Engineer: This site on a Deltaproteobacteria EF-hand domain-containing protein mixes exposed hydrophobic strands with charged loops. How should a nanobody cover one while accommodating the other?

The target: MSIIDLTNMAMEDTFEATILPKGEEAKLRLINIVTGTDKNNEAYMMPFFESVDDPYCKEFGDYLPLPNSDMSPKKLNDSKNRINSFLAAFDIDGSKEIVIEEVRGNEGWAILGIGTDQSDQPVNKISRYSSGQ

The starting nanobody: EVQLVESGGGVVQPGGSLRLSCAASGSDFSISMMAWYRQAPGKQRELVALIMRRGYTFSADSVKGRFTISRVNAKDTVYLQMNSLRPEDTALYYCYMPYPSPEYPDDYWGQGTLVTVSS

A model of the two together, with the target as the first chain:
Amino acid sequence: MSIIDLTNMAMEDTFEATILPKGEEAKLRLINIVTGTDKNNEAYMMPFFESVDDPYCKEFGDYLPLPNSDMSPKKLNDSKNRINSFLAAFDIDGSKEIVIEEVRGNEGWAILGIGTDQSDQPVNKISRYSSGQ
Amino acid sequence: EVQLVESGGGVVQPGGSLRLSCAASGSDFSISMMAWYRQAPGKQRELVALIMRRGYTFSADSVKGRFTISRVNAKDTVYLQMNSLRPEDTALYYCYMPYPSPEYPDDYWGQGTLVTVSS
């Protein structure tokens, strides 16, 4: 008598990427920074992060509009503040030209939220960067 | 040595579809990020879409809803499904991989595959 055993052909060997709880401070590693322009031709940068402590955590990014002279005073201030917080949290010297390849792998802390990506799938987001810790 | 080879470009009418592929060799494809960029004549190279190892994706506003990036890590391959193509999508499309190894600190680019959307 022959038996075909399909019972464990990776039926339980699927991963779901981990989403870290809302409101927790997490240690993150900077994977890369990409730049682009939005539909209004306004520049932005997006740092991308992975969890230092959870190798199964879904990677995620932040969206940082770059300062420009066409911004309202409030938007300009918010842009600068969030960028400064990012730089401080990841030990990046913003007083010099930033070489992206040199800052990959830098680690920092942030308070995380939960949002959705462009495909409506859950993903962590940065609520705020944690500096000085 | 890392090599990225794009394929799947061609000539298509407006409203048509194409699927681009990028095969990576000479590296561990488990690198966290892969992306597609494009450059039209006389324009700067621009981000089209990116994908992280575990499926996070981001697409530029100009292609959001029309282009879908995907990857199959077992094949060391990233794809760009391009639907509802427009003449302004005409460009040379490049695969991009930031390589985080200290031994290979450079960014890697493919040679590009040409997409022409002609009326």
């Amino acid at each position: 008598m022959s038996i075909i055993d399909l019972t464990n052909m990776a039926m339980e060997d699927t991963f779901e990427a981990t989403i870290l709880p809302k409101g927790e401070e997490a240690k993150l590693r900077l994977i890369n920074i990409v730049t682009g322009t939005d539909k209004n031709n306004e520049a932005y940068m997006m740092p991308f992060f992975e969890s230092v402590d959870d190798p199964y955590c879904k990677e995620f990014g932040d969206y940082l509009p770059l300062p420009n002279s066409d911004m309202s005073p409030k938007k300009l201030n918010d842009s600068k503040n969030r960028i400064n917080s990012f730089l401080a949290a990841f030990d990046i010297d913003g007083s010099k030209e930033i070489v992206i390849e040199e800052v990959r792998g830098n680690e920092g802390w942030a308070i995380l939220g939960i949002g959705t990506d462009q495909s409506d799938q859950p993903v962590n987001k940065i609520s705020r960067y944690s500096s000085g810790q | 040595e890392v090599q990225l080879v794009e394929s799947g470009g061609g000539v298509v009418q407006p409203g048509g579809s194409l699927r681009l592929s990028c095969a990576a060799s000479g590296s561990d494809f488990s690198i966290s990020m892969m992306a597609w960029y494009r450059q039209a004549p006389g324009k700067q190279r621009e981000l089209v879409a990116l994908i992280m190892r575990r499926g996070y994706t981001f697409s530029a506003d100009s292609v959001k809803g029309r282009f879908t990036i995907s990857r199959v890590n077992a094949k060391d391959t990233v794809y760009l499904q391009m639907n509802s193509l427009r003449p302004e999508d005409t460009a040379l499309y490049y695969c991009y991989m930031p390589y985080p190894s200290p031994e290979y600190p450079d960014d890697y680019w493919g040679q590009g595959t040409l997409v022409t959307v002609s009326s």

Analyst: Every structure and binding effect here is computed, not measured. Numbering runs sequentially along each chain, without an antibody scheme. Each mutant is compared with the template, the best design so far.

Engineer: What is your verdict on M33Q, F58T and S59H together?

Analyst: Very unfavourable; predicted binding falls sharply, and no reliable pose emerges. In the template, binder M33 rests on target N32, V34 and F48, binder F58 on target Y44, M46 and Q118, and binder S59's backbone hydrogen-bonds to that Q118. Lost hydrophobic cover may matter, but no edit is isolated.

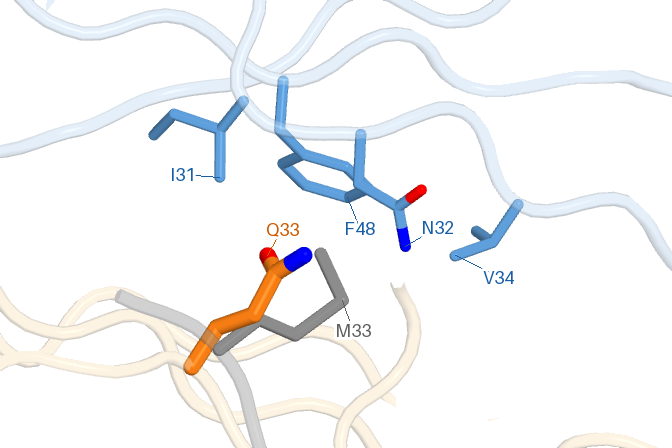
M33Q laid onto the earlier pose near I31, N32, V34 and F48, with the old side chain gray, the new orange and target residues blue. In every panel, a dashed line is a polar contact in that particular model; the text counts only contacts that most of the models share.

Engineer: Does F58A alone bind better or worse?

Analyst: Far worse by prediction, again without a dependable pose. Alanine presumably cannot replace this CDR2 ring against target Y44 and M46.

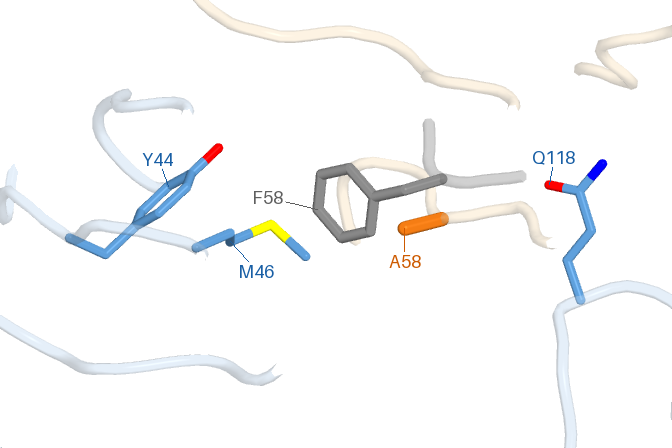
F58A beside target Y44, M46 and Q118.

Engineer: Does P98L, in CDR3, raise, lower or preserve binding?

Analyst: It lowers predicted binding. Leucine reaches beyond target N32 to I31 and R104, but binder M33 loses its packing, suggesting crowding.

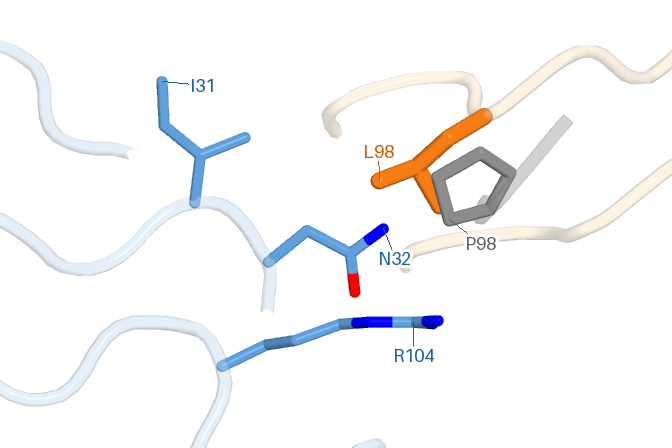
P98L beside target I31, N32 and R104.

Engineer: Your verdict on F58W, Y99W and D107L?

Analyst: Unfavourable; modelled binding goes down. W58 trades target Q118 for Y63, and W99 gains packing around target R104, but L107 gives up the salt bridge to that arginine. Binder L50 also leaves target V34. The blame cannot be apportioned.

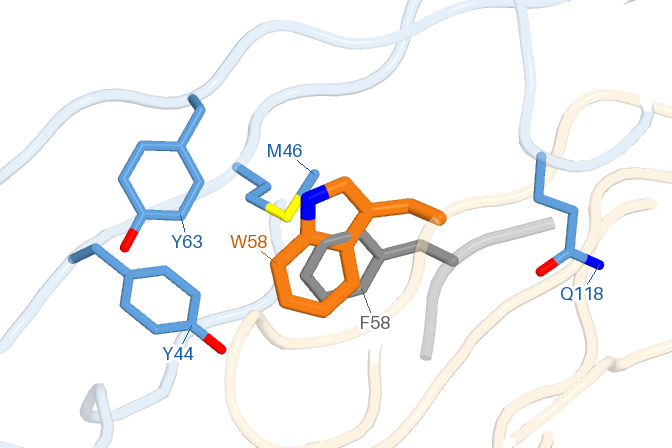
F58W beside target Y44, M46, Y63 and Q118.

Engineer: Should I order P100R?

Analyst: Expected binding is worse. Neither residue holds a steady target contact at this CDR3 position, while binder R54 and Y96 lose hydrogen bonds, to target E59 and R104 respectively.

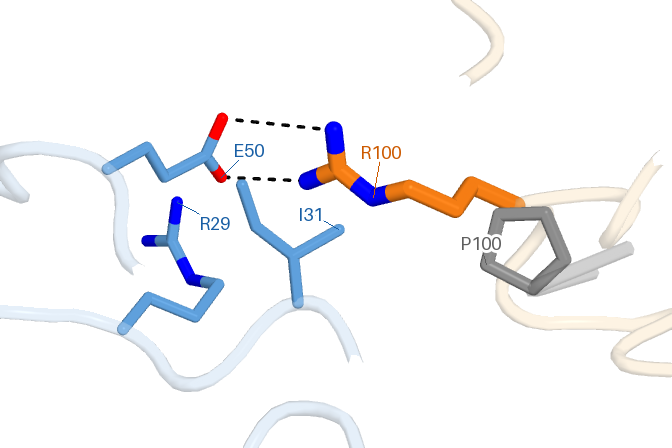
P100R with target R29, I31 and E50.

Engineer: What do R54F, P100R and P105S together do to binding?

Analyst: They raise it, in the prediction. In CDR2, F54 surrenders the salt bridge to target E59 but keeps the backbone hydrogen bond and adds packing on target F15 and C57. R100 now pairs with target E50 and lies against R104 and G105, despite nearby R29's like charge. S105 hydrogen-bonds to target E101's backbone, and binder D106's backbone bonds to target R104. Since P100R alone loses, context evidently matters. All three edits enter the template.

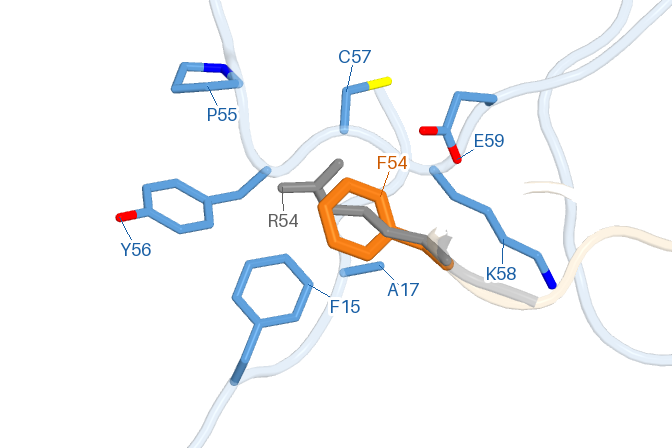
R54F beside target F15, A17, P55, Y56, C57, K58 and E59.

Engineer: How do you judge S105D?

Analyst: Unfavourable; computed binding declines. The hydrogen bonds from binder S105 and D106 disappear. Aspartate cannot donate as serine's hydroxyl does, and target E101 may repel it.

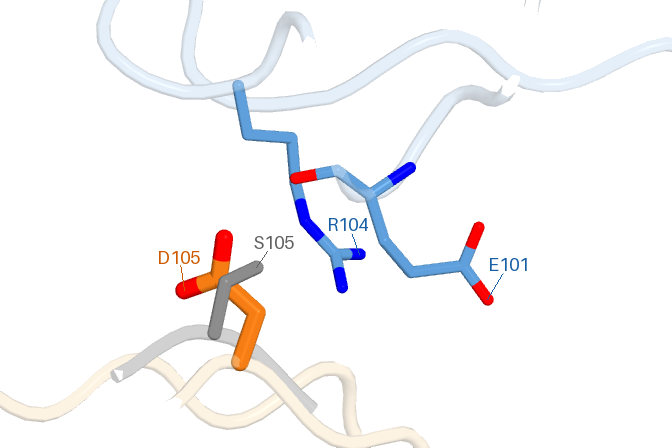
S105D near target E101 and R104.

Engineer: Is Y99L better or worse?

Analyst: Worse, as modelled. Tyrosine only grazes target R104, and leucine gains a backbone hydrogen bond there, yet binder M33 and R100 lose packing. The ring may support the loop's shape.

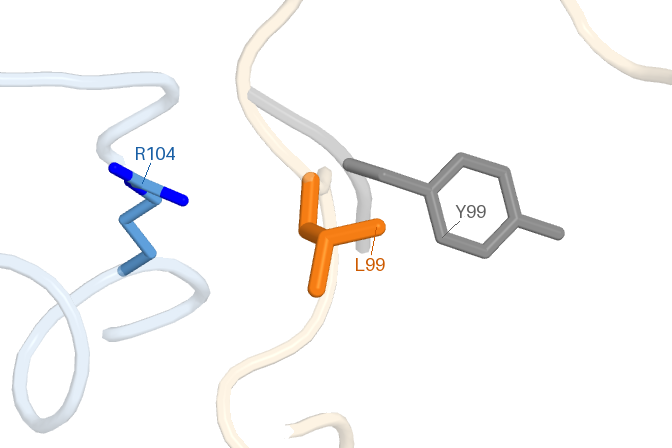
Y99L near target R104.

Engineer: Which way do M33Y, F54L and G55Q move binding?

Analyst: Down, by prediction. In CDR1, Y33 hydrogen-bonds to target N32 and reaches I31 but abandons V34 and F48. L54 loses target C57, and position 55 still only brushes target K58. Reduced hydrophobic cover is a plausible shared cause.

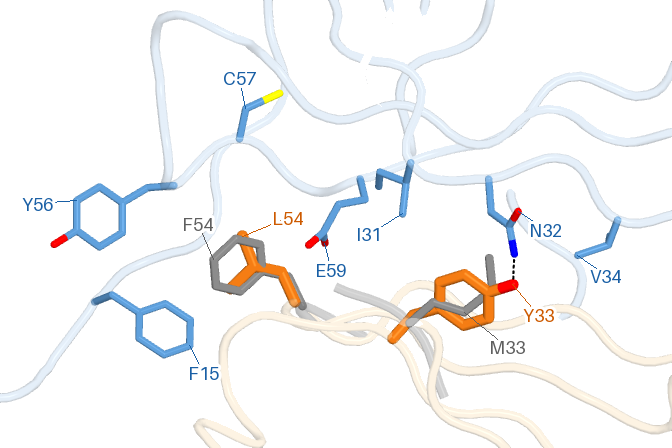
F54L and M33Y with target F15, I31, N32, V34, Y56, C57 and E59.

Engineer: And the verdict on F54M, Y56R and T57S?

Analyst: Unfavourable; expected binding drops. M54 loses target F15, A17 and K58. Binder R56 forms a salt bridge with target D117 but leaves F48 and F60, while position 57 stays marginal. The new charge pair apparently cannot repay the lost packing.

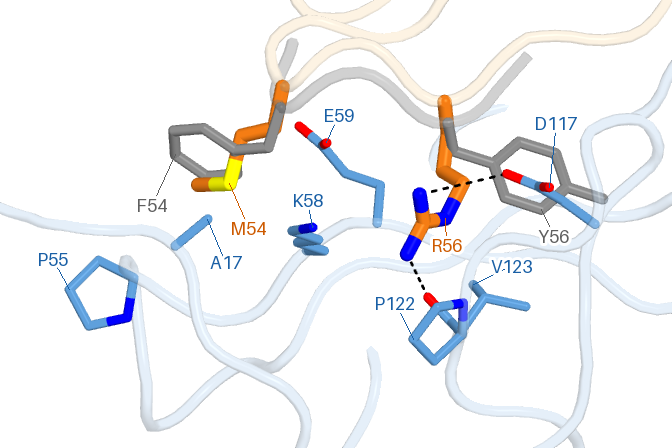
F54M and Y56R with target A17, P55, K58, E59, D117, P122 and V123.

Engineer: Would M52V bind better?

Analyst: No, predicted binding is worse. In CDR2, methionine spans target I31, F48 and E59; valine misses I31. Its short, branched side chain may fill the space poorly.

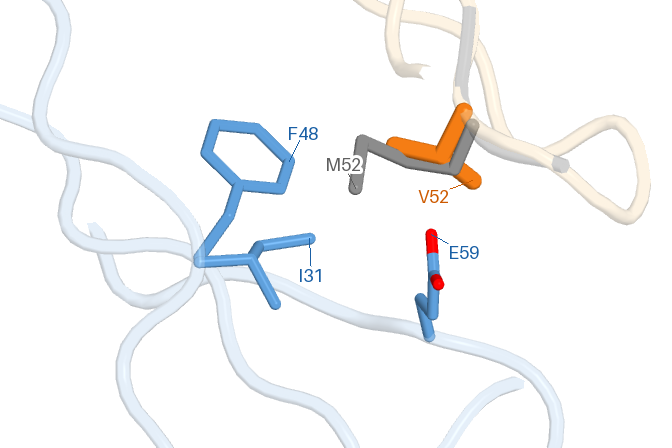
M52V beside target I31, F48 and E59.

Engineer: Does P98A raise or lower binding?

Analyst: It lowers computed binding. Alanine hardly meets target N32, and binder R100, S105 and D106 lose contacts around target E101 and R104. Proline's rigidity probably helps organise CDR3.

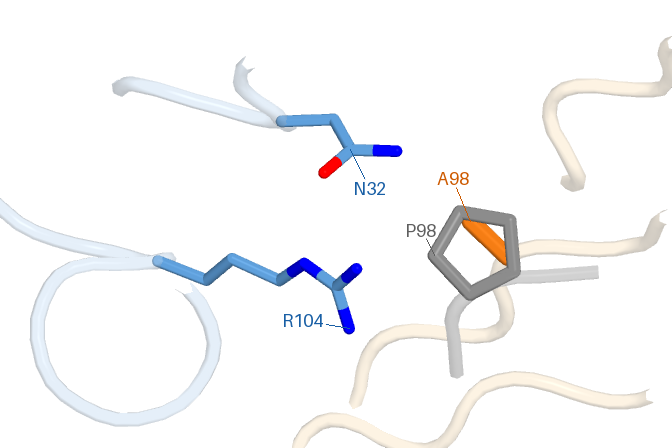
P98A near target N32 and R104.

Engineer: What is your call on binder Y56H?

Analyst: Strongly unfavourable; modelled binding plunges. Histidine hydrogen-bonds to target D117 and keeps V123 but, like arginine, loses F48 and F60. Those phenylalanines seem to need the larger, less polar ring.

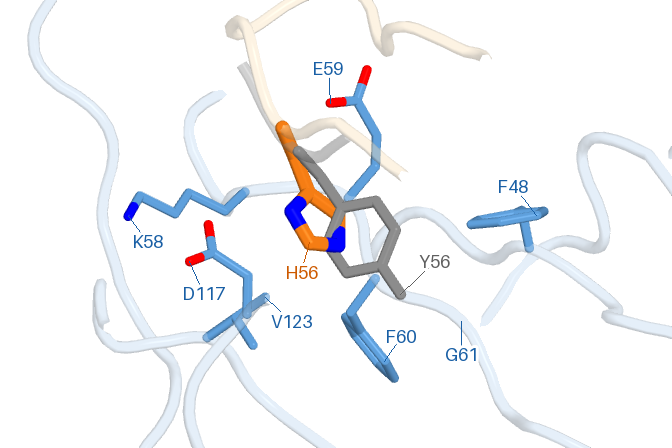
Y56H among target F48, K58, E59, F60, G61, D117 and V123.

Engineer: Is M52K better or worse to order?

Analyst: Far worse by prediction, with no trustworthy pose. Although target E59 is close, lysine would probably bury a charge against target I31 and F48.

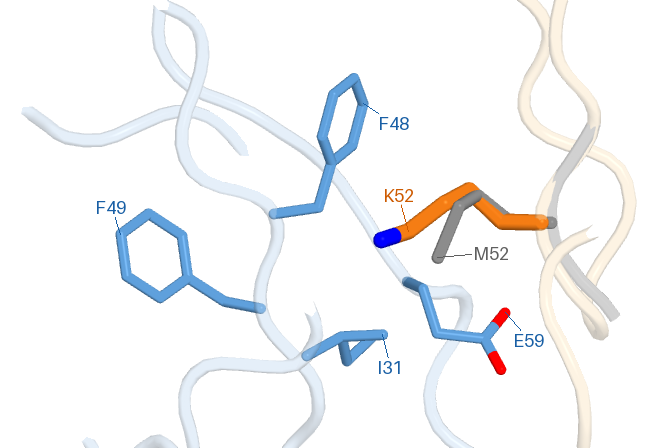
M52K laid onto the earlier pose near target I31, F48, F49 and E59.

Engineer: What does R53K do to binding?

Analyst: It raises predicted binding and joins the template. This CDR2 arginine skims target P55 and E59, and lysine skims only E59, so the contacts don't explain the gain.

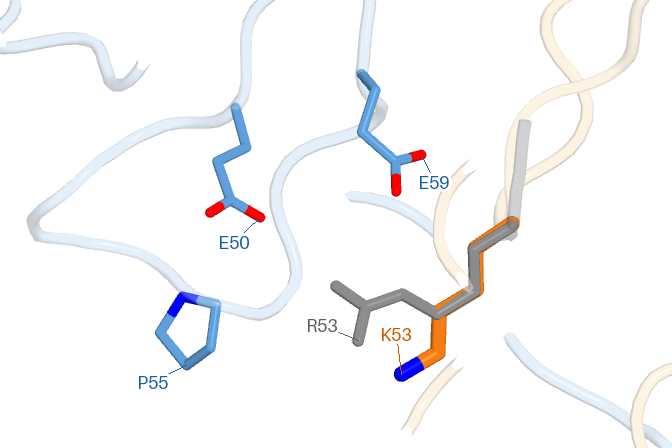
R53K near target E50, P55 and E59.

Engineer: How do you rate P98L on this template?

Analyst: Unfavourable; expected binding falls. Leucine again adds target I31 and R104, while binder S32 and M33 lose packing on that strand. New CDR2 contacts with target C57 and E59 apparently don't compensate.

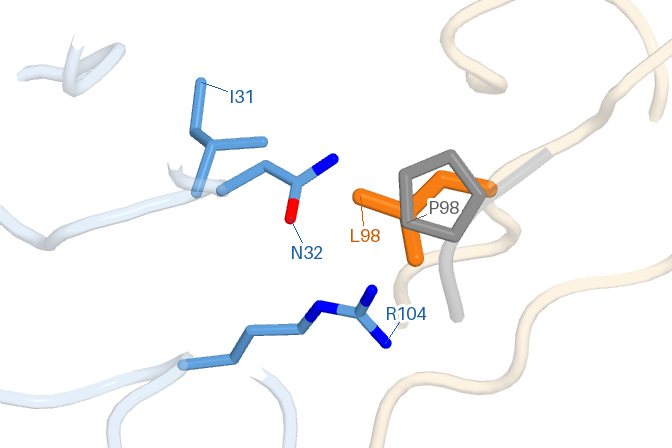
P98L with target I31, N32 and R104.

Engineer: Better or worse with L50M, Y99I and R100Q?

Analyst: Far worse, as computed. M50 keeps target F48 but loses V34, Q100 keeps target R104 but loses G105, and position 99 remains peripheral. Binder M52 also leaves target F48, and binder Y96 and P98 leave target N32. The damage is widespread, with no culprit isolated.

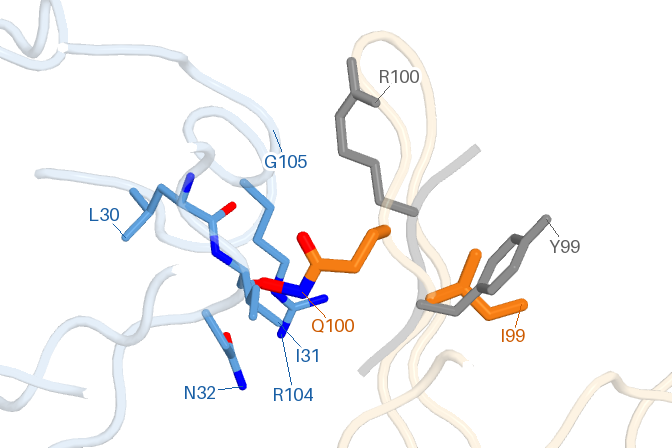
R100Q and Y99I with target L30, I31, N32, R104 and G105.

Engineer: Do M52L, K53R and P98L raise, lower or preserve binding?

Analyst: They roughly preserve predicted binding, and the template stays. L52 exchanges target I31 for F60, R53 gains a backbone hydrogen bond to target E59 as binder F54 loses its own, and L98 adds target I31 and R104. Since the other two residues fare worse individually, L52 may compensate, but it is never tested alone.

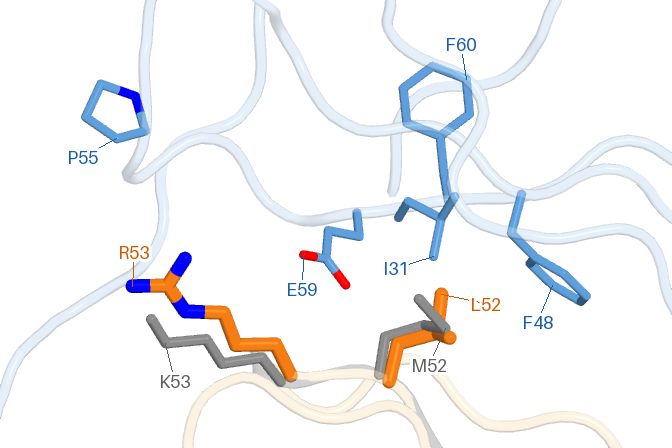
M52L and K53R with target I31, F48, P55, E59 and F60.

Engineer: Which design comes out best?

Analyst: The one carrying R53K, R54F, P100R and P105S, with a confidently modelled interface and far better predicted binding than the start.

Its sequence: EVQLVESGGGVVQPGGSLRLSCAASGSDFSISMMAWYRQAPGKQRELVALIMKFGYTFSADSVKGRFTISRVNAKDTVYLQMNSLRPEDTALYYCYMPYRSPEYSDDYWGQGTLVTVSS

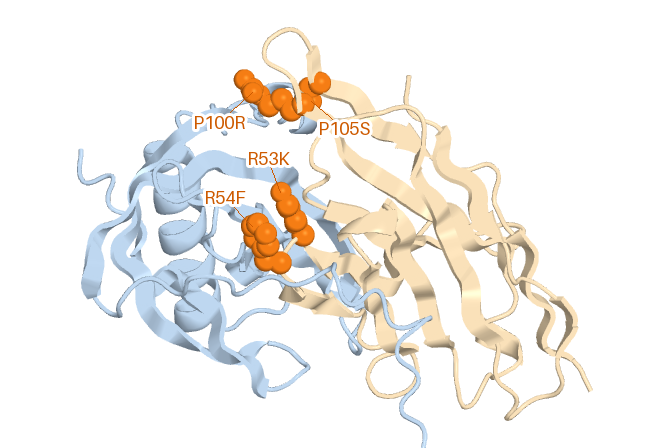
The final complex, with the target pale blue, the binder pale orange and the changed side chains as orange spheres.

Engineer: So what does this target want from a binder?

Analyst: The predictions favour uncharged, hydrophobic side chains around target F48, supplied by binder M33, L50 and M52. They favour aromatic rings in CDR2: F54 against target F15 and A17, Y56 against target F48 and F60, and F58 against target Y44 and M46. Lysine is preferred to arginine at binder position 53, for unclear reasons.

In CDR3, they favour keeping P98 and Y99, with a polar edge toward target E101 and R104: S105's hydrogen bonds, D107's salt bridge, and R100 in the company of F54 and S105.

They disfavour shrinking binder position 58, putting a positive charge at 52 or a negative one at 105, and trading hydrophobic packing for an extra polar contact. Added bulk can also cost more among neighbouring residues than it gains.